Side-chain recognition between a nanobody and a bacterial plasmid maintenance system killer protein

The target was a bacterial plasmid maintenance system killer protein, or possibly one domain of it: MIVSFRHKGLAKLFASGSSPKVAPALHNRCLRILDALDAASAPGGMNFPGFDFHALNGFNPTRYTVHVNGPWCITFEFEGENAARVDLEQYH

The starting binder was a nanobody (VHH): QLQLVESGGGLVQAGGSMRLSCAASGSSNSNIMGWHRQAPGKQRELVAAIVGENTVYDDSVKGRFTISRDNTKNTVYLQMNSLKVEDTAVYYCARIKSALSSSAYWGQGTQVTVSS

Predicted starting complex, target first:
């Protein structure tokens, strides 16, 4: 289950299906990823084809990433069976 | 069966306060509970929601409305302060199953009328 977000616009998107802080072109892909993340009980449950799921280097606790579209990714941590501190980030 | 029961609506003067309650009966694993409203001739819109540890507010109600939850009672509250005439609407409690498919459980709605 998702228990916390860093990105407030992503939290609104998940709660209502839209967000002024998230580009409309990203909405459906983000929602698909968030639905999968909410259903997952471990980080490995996000390892779907096309998600490019992997751990990020240099974080404690470990942060994971899933590809959204273009330069955008959703990142998160796990606390037990719960996903936490979910963020929407852009490559540089 | 999952049932959502709103209470606390009614008539209030502008500048006043009102508290809505939503009691859920039945079981659900949804982490998302919230309030939506629909004014006459308008689309239903999000007012406030609890998403895990986060609260989400529409910009028009930030600073005036507060959503809270009592997990022991499976109840969500909406405290509405500094009410304006434009807050007049039917307020619906919702529990979101999936935002992608727009799948949610809805209550029957409670009328809030703010008079000037």

The site combined the target's N-terminal segment, Met1 to Phe5, with helical residues from Lys8 to Ser16 and from Asn28 to Asp38. Each chain is numbered sequentially, without an antibody numbering scheme. Every structure here, and every gain, loss or tie, was computed rather than measured.

In the starting model, Asn31 of the binder's CDR1 lay against target Met1 and hydrogen-bonded to the Ile2 backbone. Binder Ile32, Val51 and Ala99 gathered around a nonpolar patch formed by target Phe5, Phe14 and Ala15. In CDR2, Glu53 and Asn54 hydrogen-bonded to the target backbone at Val3 and Phe5, while binder Val56 and Leu46 flanked target Lys12. In CDR3, Ser98 hydrogen-bonded to target Asp35 and Leu100 rested on target Leu31. Each variant was built on and compared with the best design so far, called the template.

The variant Asn29Asp/Gly52Glu ranked far worse than the starting design. Binder Asn29 had only grazed target Met1, as Gly52 had Ile2 and Val3, and the mutated nanobody could not be placed reliably. Added negative charge or the loss of a flexible glycine may have been responsible.

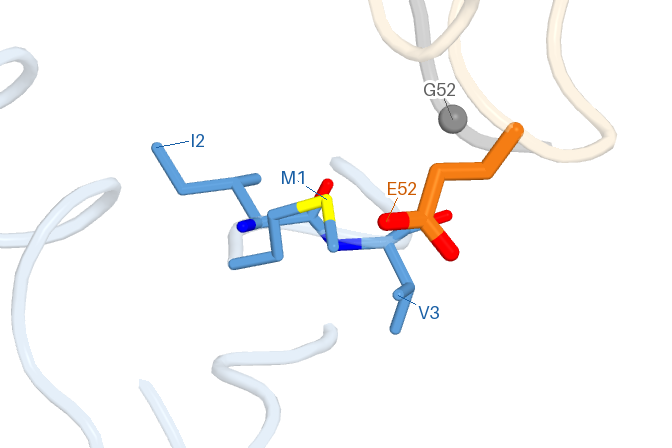
Gly52Glu is overlaid on the template's pose near target Met1, Ile2 and Val3, with the old side chain gray, the new one orange and target residues blue. The close-ups each come from a single predicted structure, whose polar contacts are dashed; only those that persist from model to model count as bonds in the text.

Asn31Glu/Val56Trp also ranked far worse, with no dependable pose. Glutamate lacks the amide with which binder Asn31 could donate a hydrogen bond to the target's Ile2 backbone, and tryptophan is much larger than the valine that had fitted against target Ala11 and Lys12. Either change could have disrupted the fit.

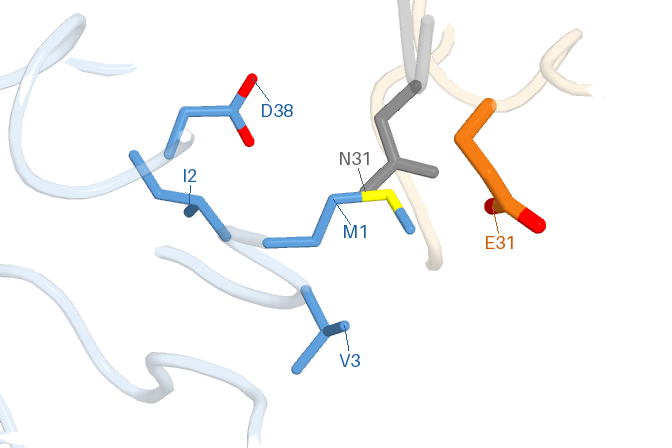
Asn31Glu is superimposed on the template's pose beside target Met1, Ile2, Val3 and Asp38.

With Val51Met/Val56Gln, the ranking fell steeply. Binder Val51 had covered target Phe5, Phe14 and Ala15, and Val56 the neighboring Ala11 and Lys12. No convincing complex emerged once both compact, branched side chains became longer and more flexible, which suggested a close fit at one or both positions.

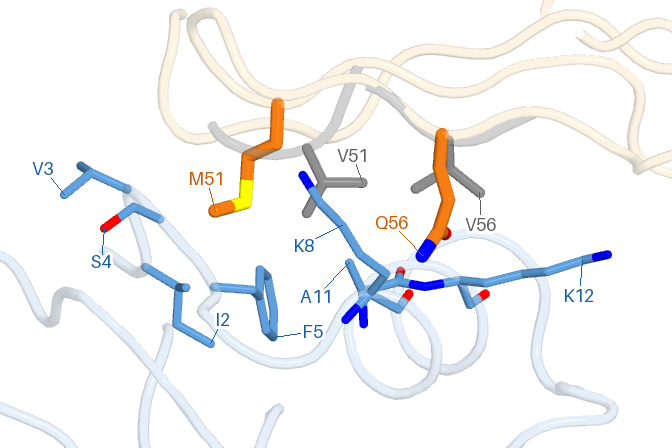
Val51Met/Val56Gln is laid onto the template's pose among target residues including Phe5, Ala11 and Lys12.

Gly52Tyr/Asp58Ile ranked far below the template. Both original CDR2 residues had made only marginal contact, Gly52 with target Ile2 and Val3 and Asp58 with target Lys12, yet the variant's placement became uncertain. Crowding or a change in loop shape seemed a likelier cause than the loss of such light contacts.

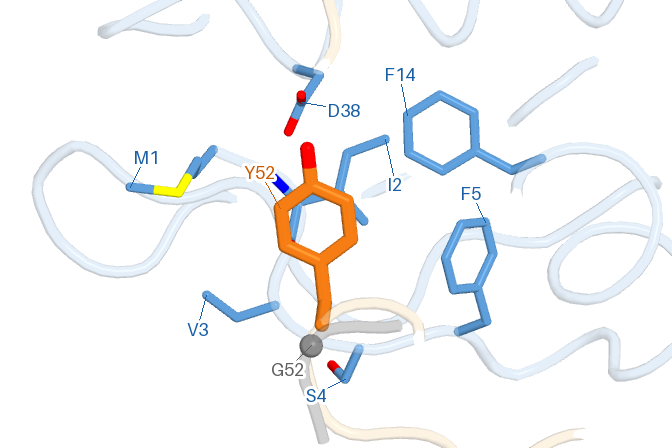
Gly52Tyr is overlaid on the template's pose near target Met1 to Phe5, Phe14 and Asp38.

Asn31Ser/Val51Ala ranked about the same as the template and was not retained. Binder Ser31 merely brushed target Met1, without the hydrogen bond to Ile2, and Ala51 skimmed target Val3, Ser4 and Phe5. The nanobody shifted, so that its Glu53 lost the backbone pairing with target Val3, while its Ile32 left target Ala15 and gained Ile2, Val3 and Phe5. This repacking apparently offset what the smaller side chains gave up.

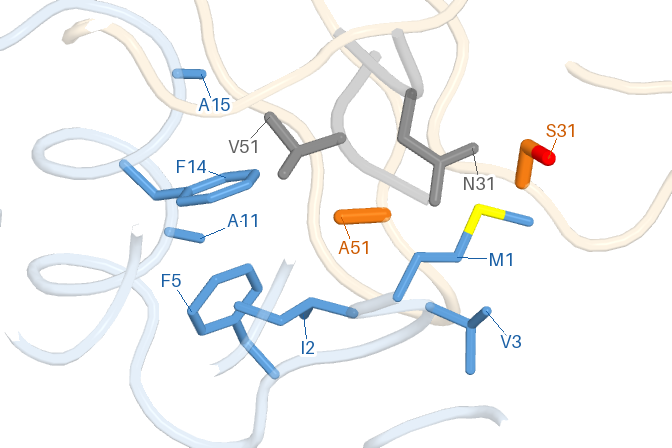
Asn31Ser/Val51Ala is shown with target residues including Met1, Ile2, Phe5 and Phe14.

Val51Arg/Ala99Leu ranked far worse. Binder Val51 and Ala99 had both leaned on target Phe14, and their replacement left no credible pose. Arginine would be costly to bury on a nonpolar patch, although the larger leucine in CDR3 could also have interfered.

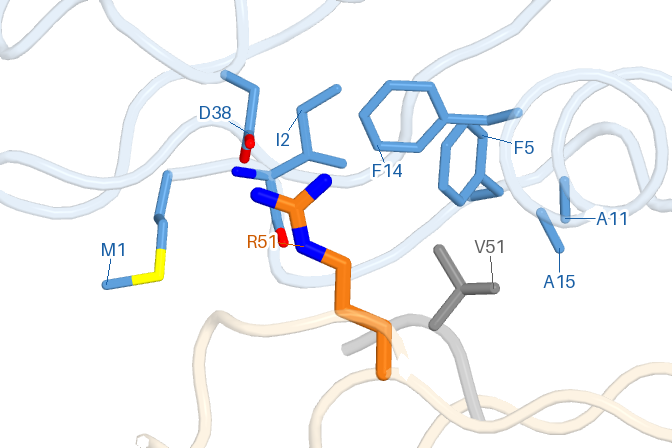
Val51Arg is superimposed on the template's pose near target residues including Phe5, Phe14 and Ala15.

A much worse ranking also followed Ile32Tyr/Val51Ile. Both binder positions had contacted target Phe14 and Ala15, and the variant could not be positioned with confidence. Because the replacements were larger but still mostly nonpolar, excess bulk was a plausible cause.

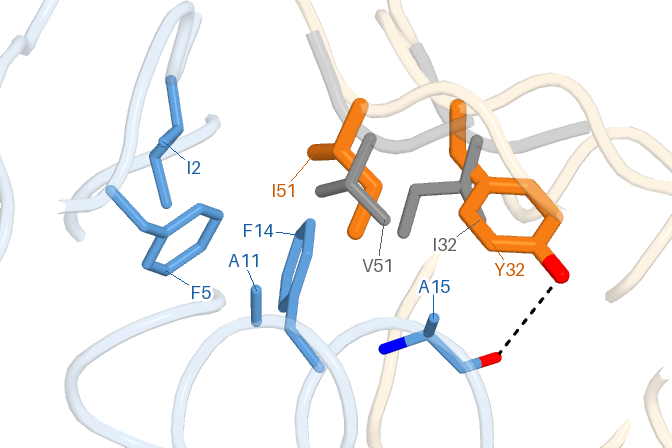
Ile32Tyr/Val51Ile appears with target Ile2, Phe5, Ala11, Phe14 and Ala15.

Val51Trp/Glu53Val ranked far worse and gave no trustworthy complex. Binder Glu53 had sat close to the like charge of target Glu79, but any relief from removing it was outweighed. Tryptophan may have overfilled the space beside target Phe5 and Phe14, or valine may have disturbed the backbone pairing with target Val3.

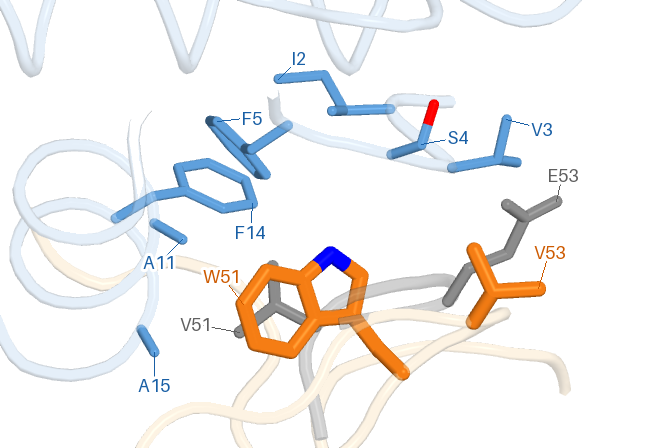
Val51Trp/Glu53Val is shown near target residues including Val3, Ser4, Phe5 and Phe14.

Asn54Asp/Ser101Arg ranked far better and became the template. Binder Asp54 kept the hydrogen bond to the target's Phe5 backbone and added a salt bridge to Lys8. In CDR3, where Ser101 had lacked a steady partner, Arg101 paired with target Asp35. Binder Asn31 also gained a hydrogen bond to target Asp38, and Glu53 was no longer close to target Glu79, though some packing on target Val3 and Ala15 was lost. Matching a basic and an acidic part of the site with opposite charges probably drove the gain, but the share of each mutation was unresolved.

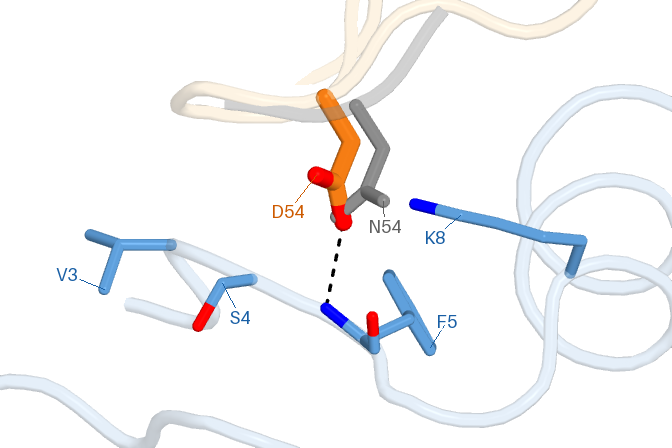
Asn54Asp is shown beside target Val3, Ser4, Phe5 and Lys8.

On this template, Lys97Arg ranked worse. Binder Lys97 had made no lasting contact, and arginine only just reached target Asp38. Meanwhile, binder Arg101 lost its salt bridge to target Asp35 and Leu100 its contact with target Asn28, although Val51 regained target Ala15. A mutation that preserved charge thus seemed to unsettle its CDR3 neighbors.

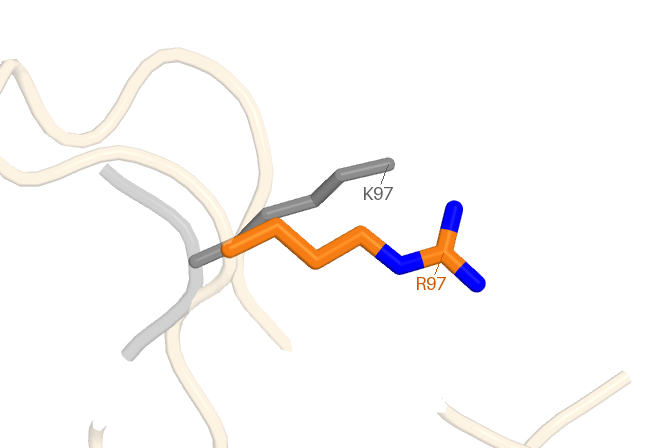
Lys97Arg is shown with no target residue near enough to draw.

Ser30Phe/Ile96Arg ranked far worse. Binder position 30 had no steady target contact before or after. Arg96 hydrogen-bonded to the backbone of target Ala15, which Ile96 had only grazed, but CDR3 again lost the salt bridge to target Asp35 and the packing on Asn28. The new bond may have come at the expense of the rest of the loop.

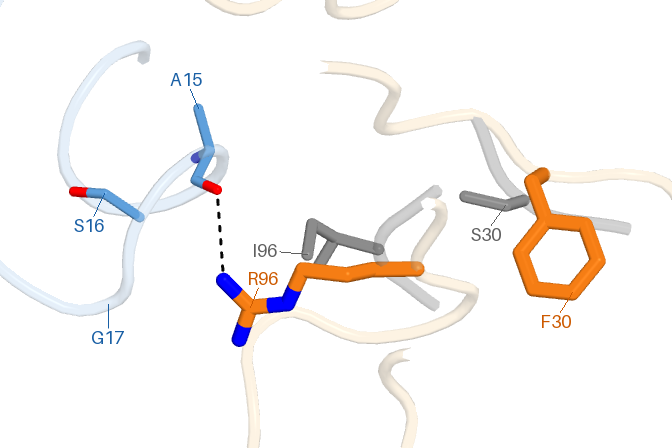
Ser30Phe/Ile96Arg appears with target Ala15, Ser16 and Gly17.

The single mutation Leu100Tyr ranked far below the template. Tyrosine lay against the same target residues as leucine, Asn28, Leu31 and Arg32, so the contacts did not explain the drop. This helical surface may suit a branched aliphatic side chain better than a broad, rigid ring.

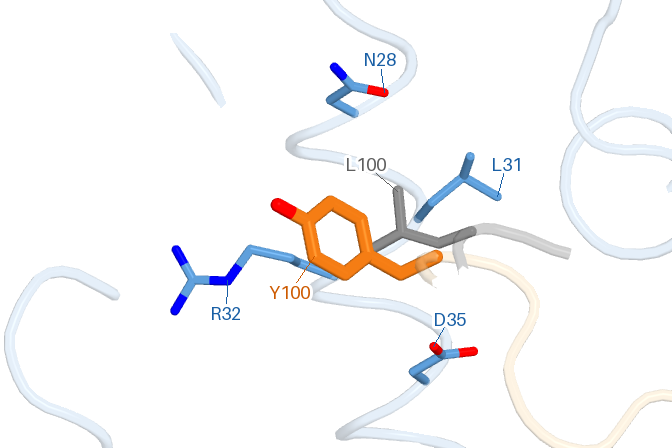
Leu100Tyr is shown against target Asn28, Leu31, Arg32 and Asp35.

Gly52Met ranked far worse, and no reliable pose remained. Here the binder's glycine was replaced on its own, showing that a residue in slight contact with target Ile2 and Val3 could still be critical. Together with the glutamate and tyrosine variants, this suggested that CDR2 needed either the small size of glycine or the backbone angles it permits.

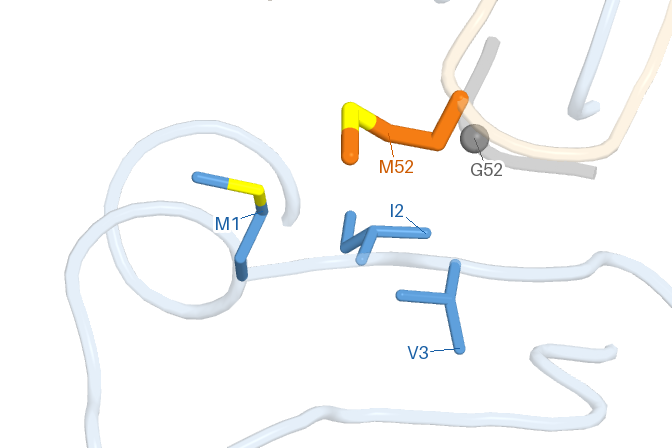
Gly52Met is shown beside target Met1, Ile2 and Val3.

Ala104Gly ranked better and was carried forward. Neither residue at this CDR3 position made steady contact with the target, but binder Ala99 gained packing on target Ser16 while Leu100 lost target Asn28. The benefit was presumably indirect, with a more flexible backbone letting the loop settle differently.

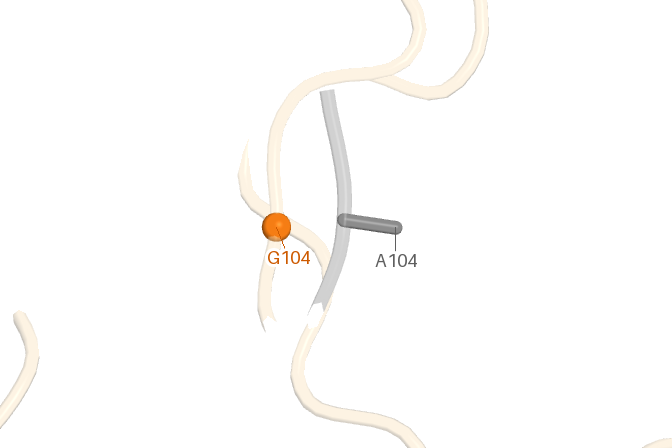
Ala104Gly is shown with no target residue within drawing distance.

Ile96Arg alone ranked far worse than the new template. Binder Ile96 had no steady contact here, and arginine merely brushed target Ala15, while binder Leu100 lost its packing on target Arg32. This mutation could therefore have accounted for the earlier result with Ser30Phe/Ile96Arg, perhaps because isoleucine supported the base of CDR3.

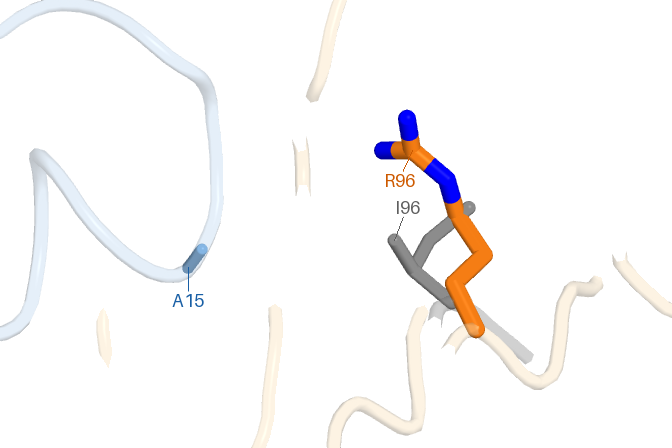
Ile96Arg is shown near target Ala15.

Ser30Phe/Met33Trp ranked better, and both mutations entered the template. Neither CDR1 position engaged the target steadily before or after. Elsewhere, binder Leu46 and Val56 gained packing on target Ala15 and framework Asp59 formed a salt bridge with target Lys12, while binder Asp54 lost target Ser4. The aromatic residues may have adjusted how the nanobody sat against the helix, though neither could be credited separately.

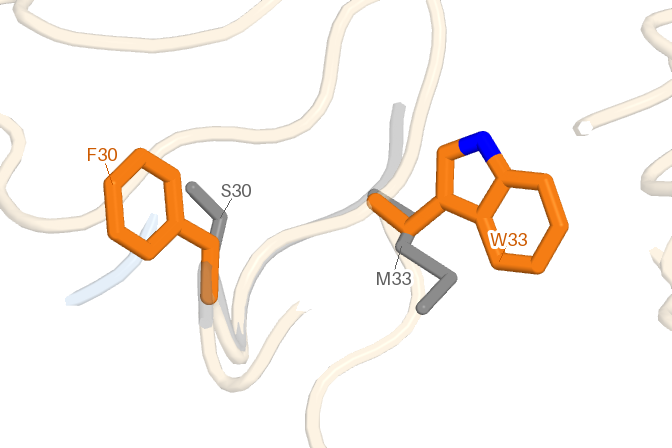
Ser30Phe/Met33Trp is shown with no target residue close enough to include.

Tyr57Phe/Lys97Arg left the ranking essentially unchanged and was not adopted. Binder residue 57 hydrogen-bonded to target Lys12 through its backbone, so the bond survived removal of the hydroxyl. Arg97 grazed target Asp38, as lysine had, and also Phe14. Binder Ser98 gained packing on target Phe14, Ala99 formed a backbone hydrogen bond with it, and Arg101 recovered the salt bridge to target Asp35, which had lapsed in the template. These additional contacts brought no net advantage.

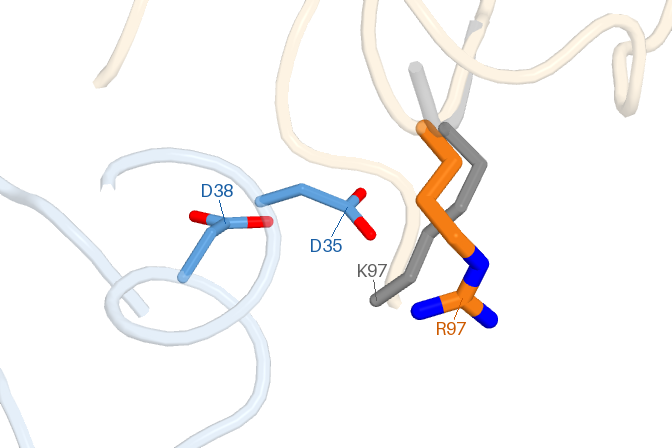
Lys97Arg is shown near target Asp35 and Asp38.

Asp54Phe/Leu100Trp ranked far worse. Binder Phe54 spread over target Phe5 to Lys8 and Ala11, but gave up the hydrogen bond to the Phe5 backbone and the salt bridge to Lys8. Binder Trp100 kept target Leu31, left Arg32, and reached Phe14, Leu34 and Asp35, hydrogen-bonding to the aspartate. Its CDR3 neighbors gained contacts too. The broader packing apparently could not compensate for the lost polar pairing at position 54, a ring at position 100, or both.

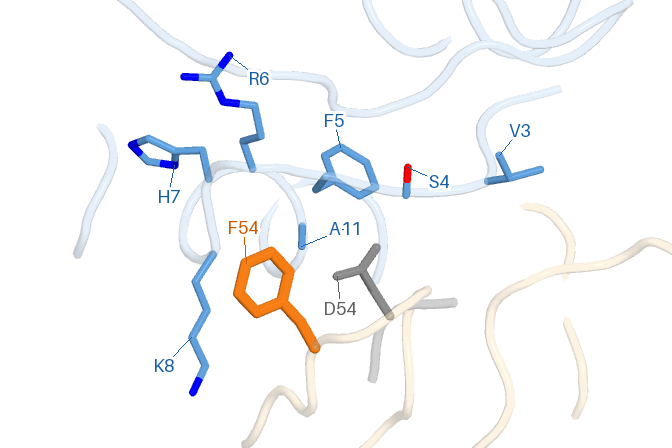
Asp54Phe is shown with target Val3 to Lys8 and Ala11.

The best design overall carried Ser30Phe/Met33Trp/Asn54Asp/Ser101Arg/Ala104Gly, ranked far better than the start and had a confidently predicted interface: QLQLVESGGGLVQAGGSMRLSCAASGSSNFNIWGWHRQAPGKQRELVAAIVGEDTVYDDSVKGRFTISRDNTKNTVYLQMNSLKVEDTAVYYCARIKSALRSSGYWGQGTQVTVSS

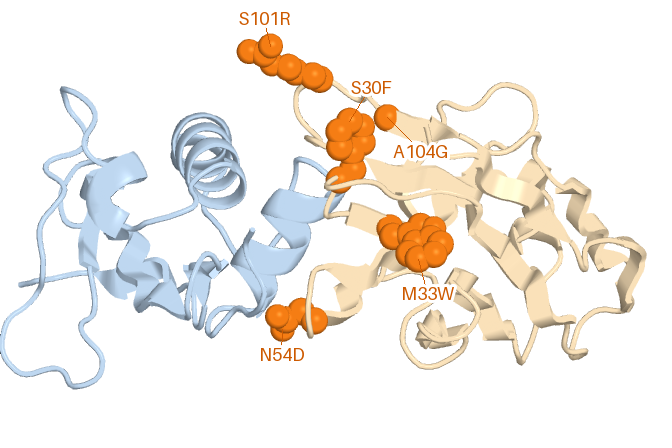
The whole final complex is shown with the target pale blue, the binder pale orange and the side chains that differ from the start as orange spheres.

Taken together, the predictions favored a binder with a compact nonpolar center and well-matched polar groups around it. Binder Ile32 and Val51 covered the target's Phe5, Phe14 and Ala15 patch, Leu46, Val56 and Ala99 lined the target helix from Ala11 to Ser16, and Leu100 lay on target Leu31 and Arg32. Binder Asn31, Glu53 and Asp54 hydrogen-bonded along the target's N-terminal backbone. Aspartates at binder positions 54 and 59 met target Lys8 and Lys12, while the small polar Ser98 and Asn31 served target Asp35 and Asp38. Binder Arg101 arrived with the large gain, although its salt bridge did not persist in the final model.

The predictions also favored binder residues that probably shaped the loops: glycine at 52 and 104, isoleucine at 96, and the Phe30 and Trp33 pair. They argued against a side chain at 52, arginine at 96 and aromatic rings at 100. Larger residues at 51 were consistently disfavored as well, though always in company with another mutation. On this target, preserving close fit and complementary charge ranked above simply enlarging the contact surface.